Editing a minibinder against a streptococcal HTH lacI-type protein

The target was an HTH lacI-type domain-containing protein from Streptococcus.

Target sequence: MTNIREIAKLSGYSVSNVSRVLNNHPYVSDEAREKILQIVRELDYTPNLVAKELSLGNTYKVGVVIPHVRHTYFTKLINGMLDQAQRSAYNLLLLPSQYDKELELQYLEQLRGQAFDHLIFTSRSIGLETIASYAKYGNIVCLETVNHSQLSSVYVDRKPACREAFR

Starting binder sequence: DDEEDLEELRELFEEFVEEAEAAKNFEEYSAAQARFLARVREKDWSEAALELYEEMKRAVGKYWLGYFIADLLAQ

Structure prediction before any mutation:
Amino acid sequence: MTNIREIAKLSGYSVSNVSRVLNNHPYVSDEAREKILQIVRELDYTPNLVAKELSLGNTYKVGVVIPHVRHTYFTKLINGMLDQAQRSAYNLLLLPSQYDKELELQYLEQLRGQAFDHLIFTSRSIGLETIASYAKYGNIVCLETVNHSQLSSVYVDRKPACREAFR
Amino acid sequence: DDEEDLEELRELFEEFVEEAEAAKNFEEYSAAQARFLARVREKDWSEAALELYEEMKRAVGKYWLGYFIADLLAQ
């Protein structure tokens, strides 16, 4: 299968340079442009493969709402999440909130607008009923502290019709 | 053909579900997800299949979050 990474590997140039050539951006040497375009022709590569990944609507981003980025509790959570995210296709967007309900709502609107695929609240001020009204736009998990020391998670769910169709 | 696309997409998803449910950790799950997504990228799907895929993305995300959070909490 031909993709932009294969072109980068065969040409010896970065994916960024290959993308610039395919999109006619400046600041690419004539040598790089010629080499990349020759490989594109040899492979019969269609430039629309990058647009294909975008048209499927996958951002590969997870928003993580964090009330206080300097608090040791949240710092430990962030470090753990970043370590795991490195082993996956997803990138984390750190979303500071300071328990401001208006900011928390704006992040939910960003989920609606597909700025990221999923949203994790490490803690929150807004009510679960408000969050549940956004669950149709993406997956939402709320982390909750129980008895001052235990962490639990609440998956805010709307049952997926697709899962039932596949049983 | 809409019906052929729907059936093919359902088969890909069923394979993913079997692999995801058999996964023992986040790493094994992530590999299963990557295989599914790569196969979905390989063709142009009908509009009906793309609508079905939107619901599949929700289910895939639920699995991913489940494994991600469980691994995080298993400290």

All structures and outcomes described here were computed rather than measured, and real binding may differ.

Candidate 1. With R41Q and G66H made in the starting binder, recognition of the target was predicted to improve. In binder helix 2, Gln41 replaced arginine's salt bridge to target Glu53 with a hydrogen bond, and bonded to the backbone of target Leu54 instead of Tyr60. In helix 3, His66 reached target Lys159, where glycine had no steady contact. The binder also shifted, and neither edit could be credited alone. This design became the template, the best so far and the basis for further edits.

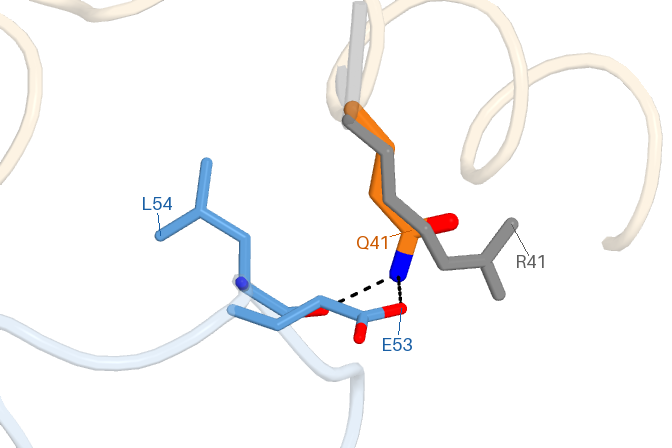
R41Q beside target Glu53 and Leu54, with the old binder overlaid on the new pose, the old side chain gray, the new one orange and target residues blue. Here and below, any dashes link polar atoms that lie close in one sampled model; the description keeps to bonds found in a majority of the models.

Candidate 2. Swapping in Y63E gave a stronger predicted binder. Tyr63, in helix 3, had rested against target Pro160 and hydrogen-bonded to its backbone; glutamate made both kinds of contact with target Cys162 instead. The pose shifted, giving up some contacts but bringing binder Phe26, Glu27 and Ser30 against the target's Arg87 and Ser88 patch. A carboxylate can accept a backbone hydrogen bond, though the repositioning may have mattered as much. The edit was kept.

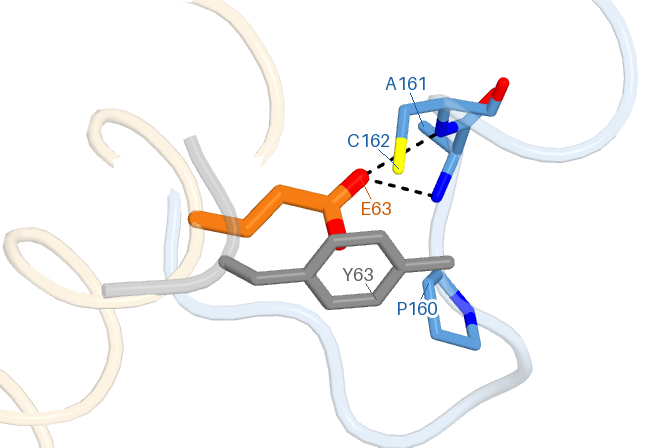
Y63E near target Pro160, Ala161 and Cys162, with the old binder overlaid on the new pose.

Candidate 3. For K62R with Y67D, the predicted outcome was a large loss of affinity. In helix 3, Arg62 only grazed target Asn139, as lysine had, while Asp67 lost tyrosine's faint contact with target Gln84. The binder adopted a different pose, which these small local changes did not explain. The template stayed as it was.

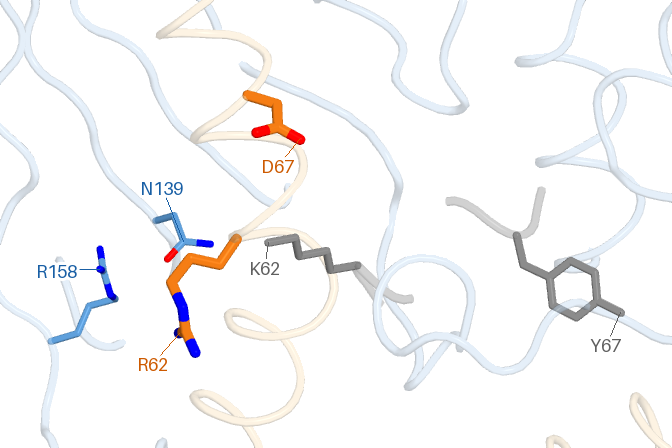
K62R and Y67D with target Asn139 and Arg158, the old binder overlaid on the new pose.

Candidate 4. Once V17Q, A34R and L72V were made, recognition was expected to improve. In helix 1, Gln17 only brushed target Cys162 and Arg163, whereas valine had packed against Arg163. In helix 2, Arg34 remained at the fringe of target Tyr60 and Ala89. In helix 3, Val72 kept leucine's contacts with target Gly80 and Met81 and added Gln84. The pose shifted, and a shorter hydrophobic side chain may have let the helices settle together, but no edit was tested alone. All three entered the template.

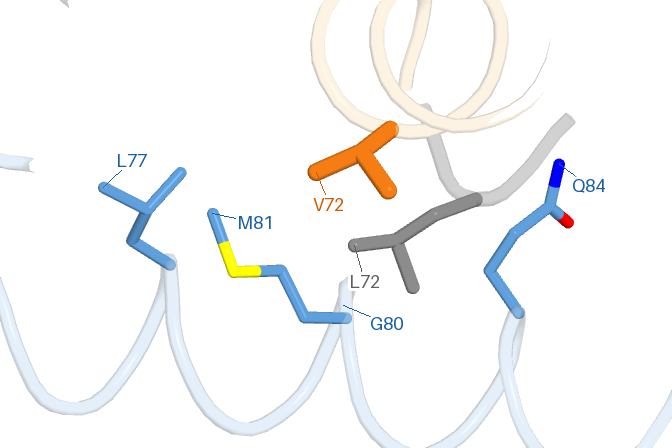
L72V among target Leu77, Gly80, Met81 and Gln84.

Candidate 5. Introducing L73Q left a weaker predicted binder. Gln73, near the end of helix 3, still lay against target Leu151, but a polar amide was probably a poorer partner than leucine for that hydrocarbon side chain. A salt bridge between binder Glu21 and target Arg163 also disappeared. The edit was dropped.

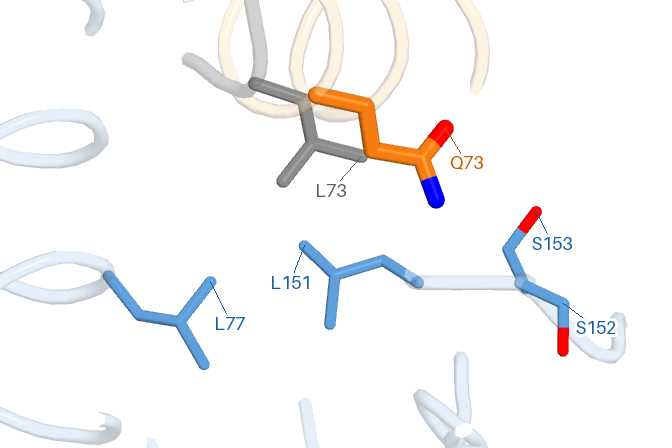
L73Q with target Leu77, Leu151, Ser152 and Ser153.

Candidate 6. For F26D, L37S and G61S, the computed outcome was a steep loss of affinity. In helix 2, Phe26 had covered target Gln84 and Ser88, and Leu37 had met target Asn58; Gly61, in helix 3, had skimmed target His118 and Asn139. The variant could not be placed reliably, so its contacts were unknown. Losing two hydrophobic side chains or crowding the glycine site could each have contributed. None of the edits was kept.

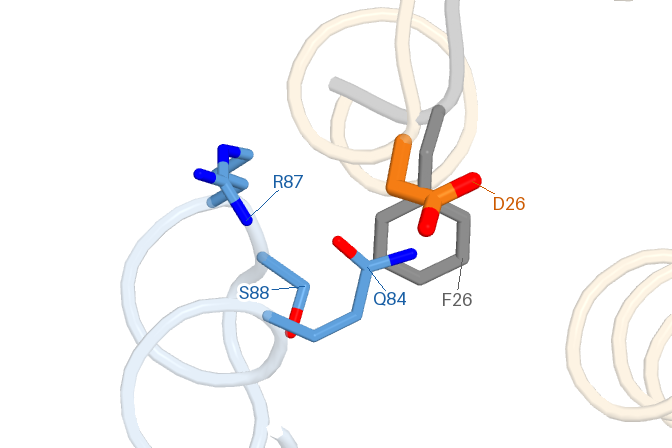
F26D near target Gln84, Arg87 and Ser88, with the variant overlaid on the earlier pose.

Candidate 7. With S30A made, recognition was predicted to deteriorate sharply. Alanine sat against target Ser88 just as this helix 2 serine had, although binder Glu21 lost its bridge to target Arg163. The hydroxyl may have suited the polar surroundings, but the contacts did not account for so large an effect. Ser30 stayed.

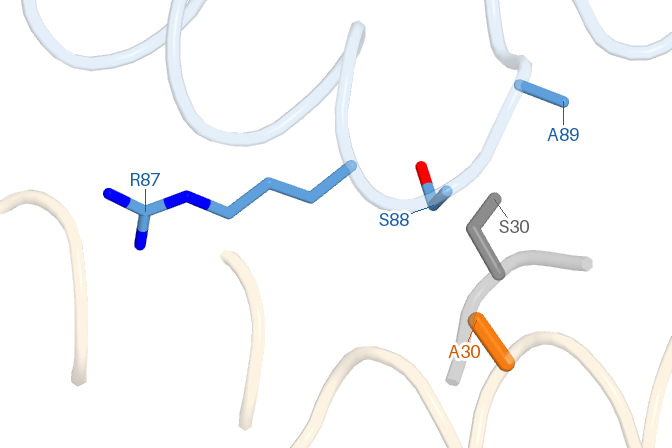
S30A beside target Arg87, Ser88 and Ala89.

Candidate 8. Swapping in E27Y, Y53N and F68Q produced a far weaker predicted binder. Glu27, in helix 2, had leaned on target Arg87. In helix 3, Tyr53 had met target Leu56, and Phe68 had nestled among target Met81, Gln84, Ala85 and Ile120. No dependable pose emerged for the variant. Putting an amide in that largely hydrophobic pocket was a plausible cause, though inseparable from the other edits. All were discarded.

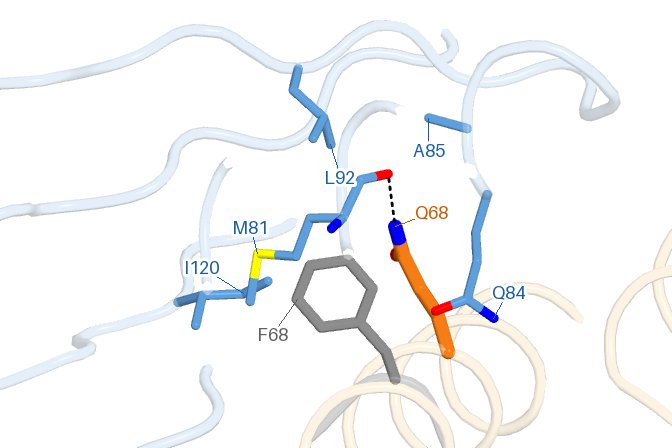
F68Q among target Met81, Gln84, Ala85, Leu92 and Ile120.

Candidate 9. For A20G, the predicted outcome was a loss of affinity. Ala20, in helix 1, had made no steady target contact. Glycine gained a backbone hydrogen bond to target Arg163, while binder Glu21 lost its salt bridge to that residue. Glycine's flexibility tends to destabilize helices, which may have outweighed the new bond. The template kept alanine.

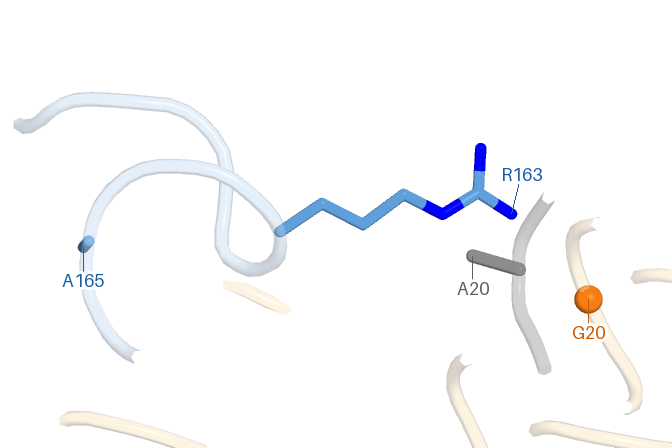
A20G near target Arg163 and Ala165.

Candidate 10. When E27A was made, recognition was expected to deteriorate. Ala27 still touched target Arg87 from helix 2, but no longer offered a negative charge beside that positive side chain, a possible reason for the decline. Binder Arg58 also lost its hydrogen bond to the backbone of target Lys136. The edit was not carried forward.

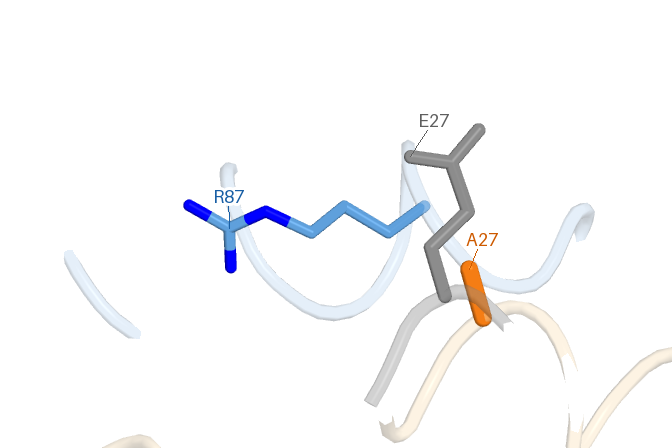
E27A beside target Arg87.

Candidate 11. Introducing L37I and E63S left a much weaker binder in the prediction. Ile37 preserved the helix 2 contact with target Asn58, whereas Ser63, in helix 3, lost glutamate's contact with target Cys162. The pose shifted, separating binder Glu21 from target Arg163 and binder Glu27 from target Arg87. Serine may have been too short, although isoleucine's branching could also have disturbed its helix. Neither edit was retained.

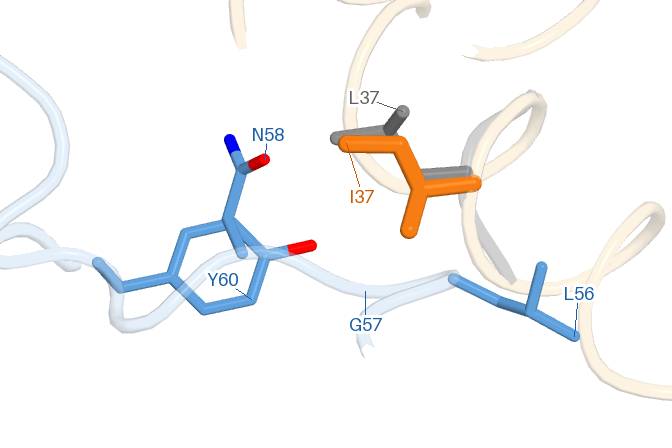
L37I with target Leu56, Gly57, Asn58 and Tyr60, the old binder overlaid on the new pose.

Candidate 12. For K57R, E63D and L73F, all in helix 3, the modelled outcome was reduced affinity. Lys57 had hydrogen-bonded to the backbone of target Ser55 and Gly57, but arginine merely grazed Asn58. Asp63 touched target Ala161 and Cys162 and bonded to the latter's backbone, while Phe73 left target Leu151 for Leu77 and Leu143. Two hydrogen bonds appeared elsewhere and binder Glu21's salt bridge vanished. The lost lysine bonds may have outweighed the gains, but no edit was isolated. The template was unchanged.

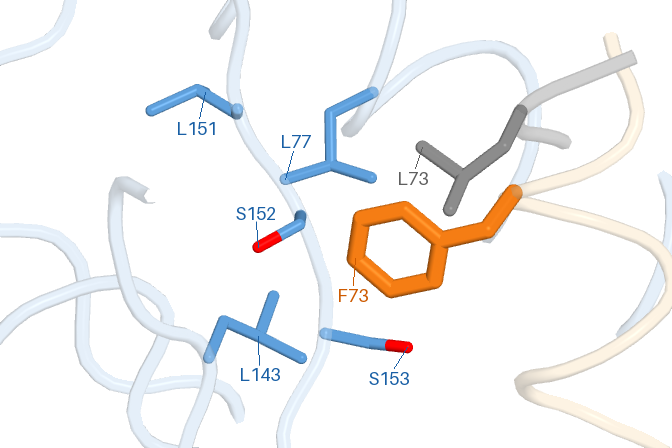
L73F among target Leu77, Leu143, Leu151, Ser152 and Ser153.

Candidate 13. With Q33E made, recognition was predicted to improve. Gln33, in helix 2, had scarcely reached target Tyr90; glutamate packed against it and formed a hydrogen bond, plausibly because a carboxylate is a good acceptor for a tyrosine hydroxyl. Binder Phe26 also gained contact with target Arg87, and binder Lys62 bonded to the backbone of target Lys159. Binder Glu21 lost its salt bridge here too, suggesting that this loss alone did not explain the earlier setbacks. Glu33 joined the template.

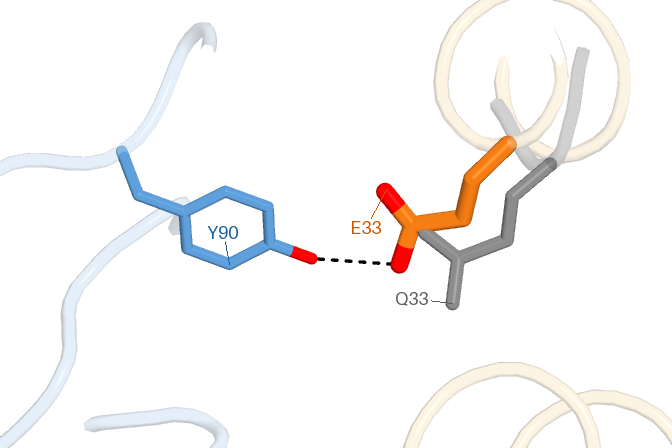
Q33E beside target Tyr90.

Candidate 14. Swapping in F13L gave a far weaker predicted binder. Phe13, in helix 1, had lain against target Cys162 and Phe166, and with leucine the binder's placement became uncertain. Since leucine is also hydrophobic, the ring's size or flat shape probably mattered, either at the interface or in supporting the binder's fold. Phe13 was retained.

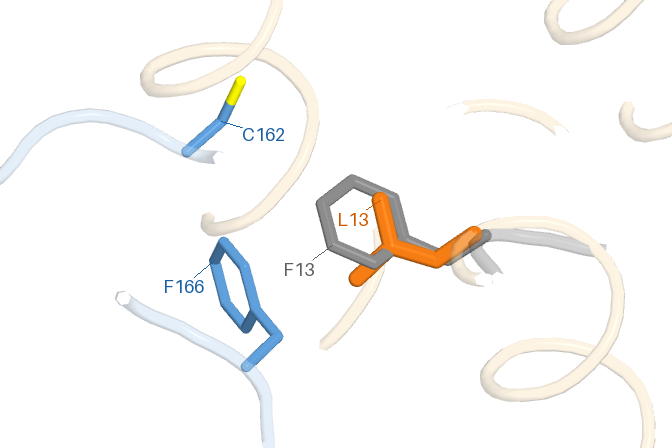
F13L near target Cys162 and Phe166, with the variant overlaid on the earlier pose.

Candidate 15. For E47P, M56Y and R58L, the predicted outcome was lower affinity. Along helix 3, Pro47 lost contact with target Ile4, and Tyr56 with target Phe166. Leu58 kept its backbone bond to target Asn139 but could not reproduce arginine's side-chain bonds to the backbone of target Ala135 and Lys136. The pose shifted, and binder Phe13 and Leu52 also parted from target Phe166. Any of these losses could have contributed, and the edits were set aside.

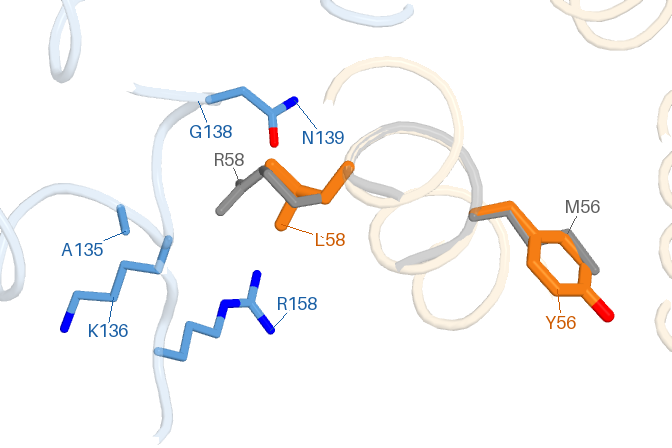
R58L and M56Y with target Ala135, Lys136, Gly138, Asn139 and Arg158, the old binder overlaid on the new pose.

Candidate 16. Once K62E was made, recognition was expected to deteriorate greatly. Lys62, in helix 3, had rested on target Tyr155, bonded to it through its own backbone, and donated hydrogen bonds to the backbone of target Asp157 and Lys159. A carboxylate cannot donate those bonds and might be repelled by Asp157, perhaps explaining why no reliable pose was found. The edit was rejected.

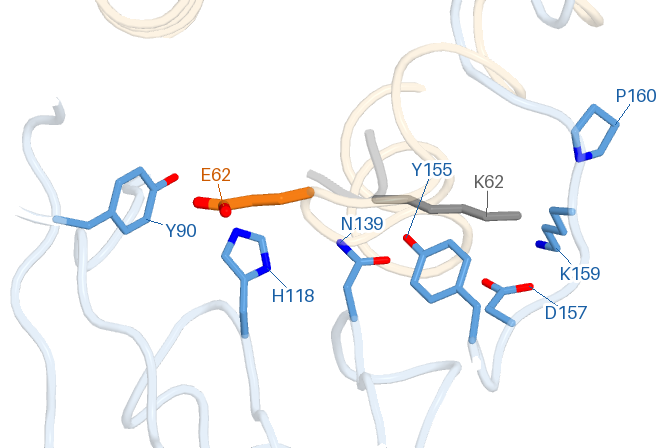
K62E near target Tyr155, Asp157 and Lys159, with the variant overlaid on the earlier pose.

The best design overall was candidate 13, carrying V17Q, Q33E, A34R, R41Q, Y63E, G66H and L72V. Its interface was modelled with confidence, and it was predicted to bind far better than the starting design.

Final binder sequence: DDEEDLEELRELFEEFQEEAEAAKNFEEYSAAERRFLARVQEKDWSEAALELYEEMKRAVGKEWLHYFIADVLAQ

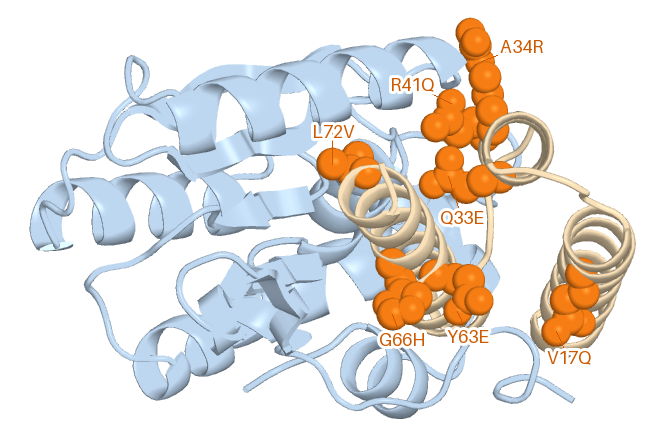
The final complex, with the target pale blue, the binder pale orange and side chains that differ from the start as orange spheres.

The predictions favored a hydrophobic face on binder helix 3, where Trp64, Leu65, Phe68, Ile69, Val72 and Leu73 covered a target surface including Val62, Met81, Ile120, Val141, Leu143 and Leu151. Of these binder positions, only 73 was edited alone, and it preferred leucine to glutamine. A second cluster gathered binder Phe13, Leu52 and Met56 around target Phe166, with an aromatic ring favored at 13.

Around these patches, the predictions favored specific polar partners: lysine at binder position 62 for the backbone of target Asp157 and Lys159, serine at 30 beside target Ser88, and glutamates at 27, 33 and 63 for target Arg87, Tyr90 and Cys162, respectively. Keeping binder Phe26 and the hydrogen-bond donors Lys57 and Arg58 also appeared useful, though they were changed only alongside other residues. The changes to avoid, according to the predictions, were polar substitutions on the hydrophobic face, charge reversal at 62, glycine at 20 and trimming 27 or 30 to alanine, even where the local contact seemed to survive.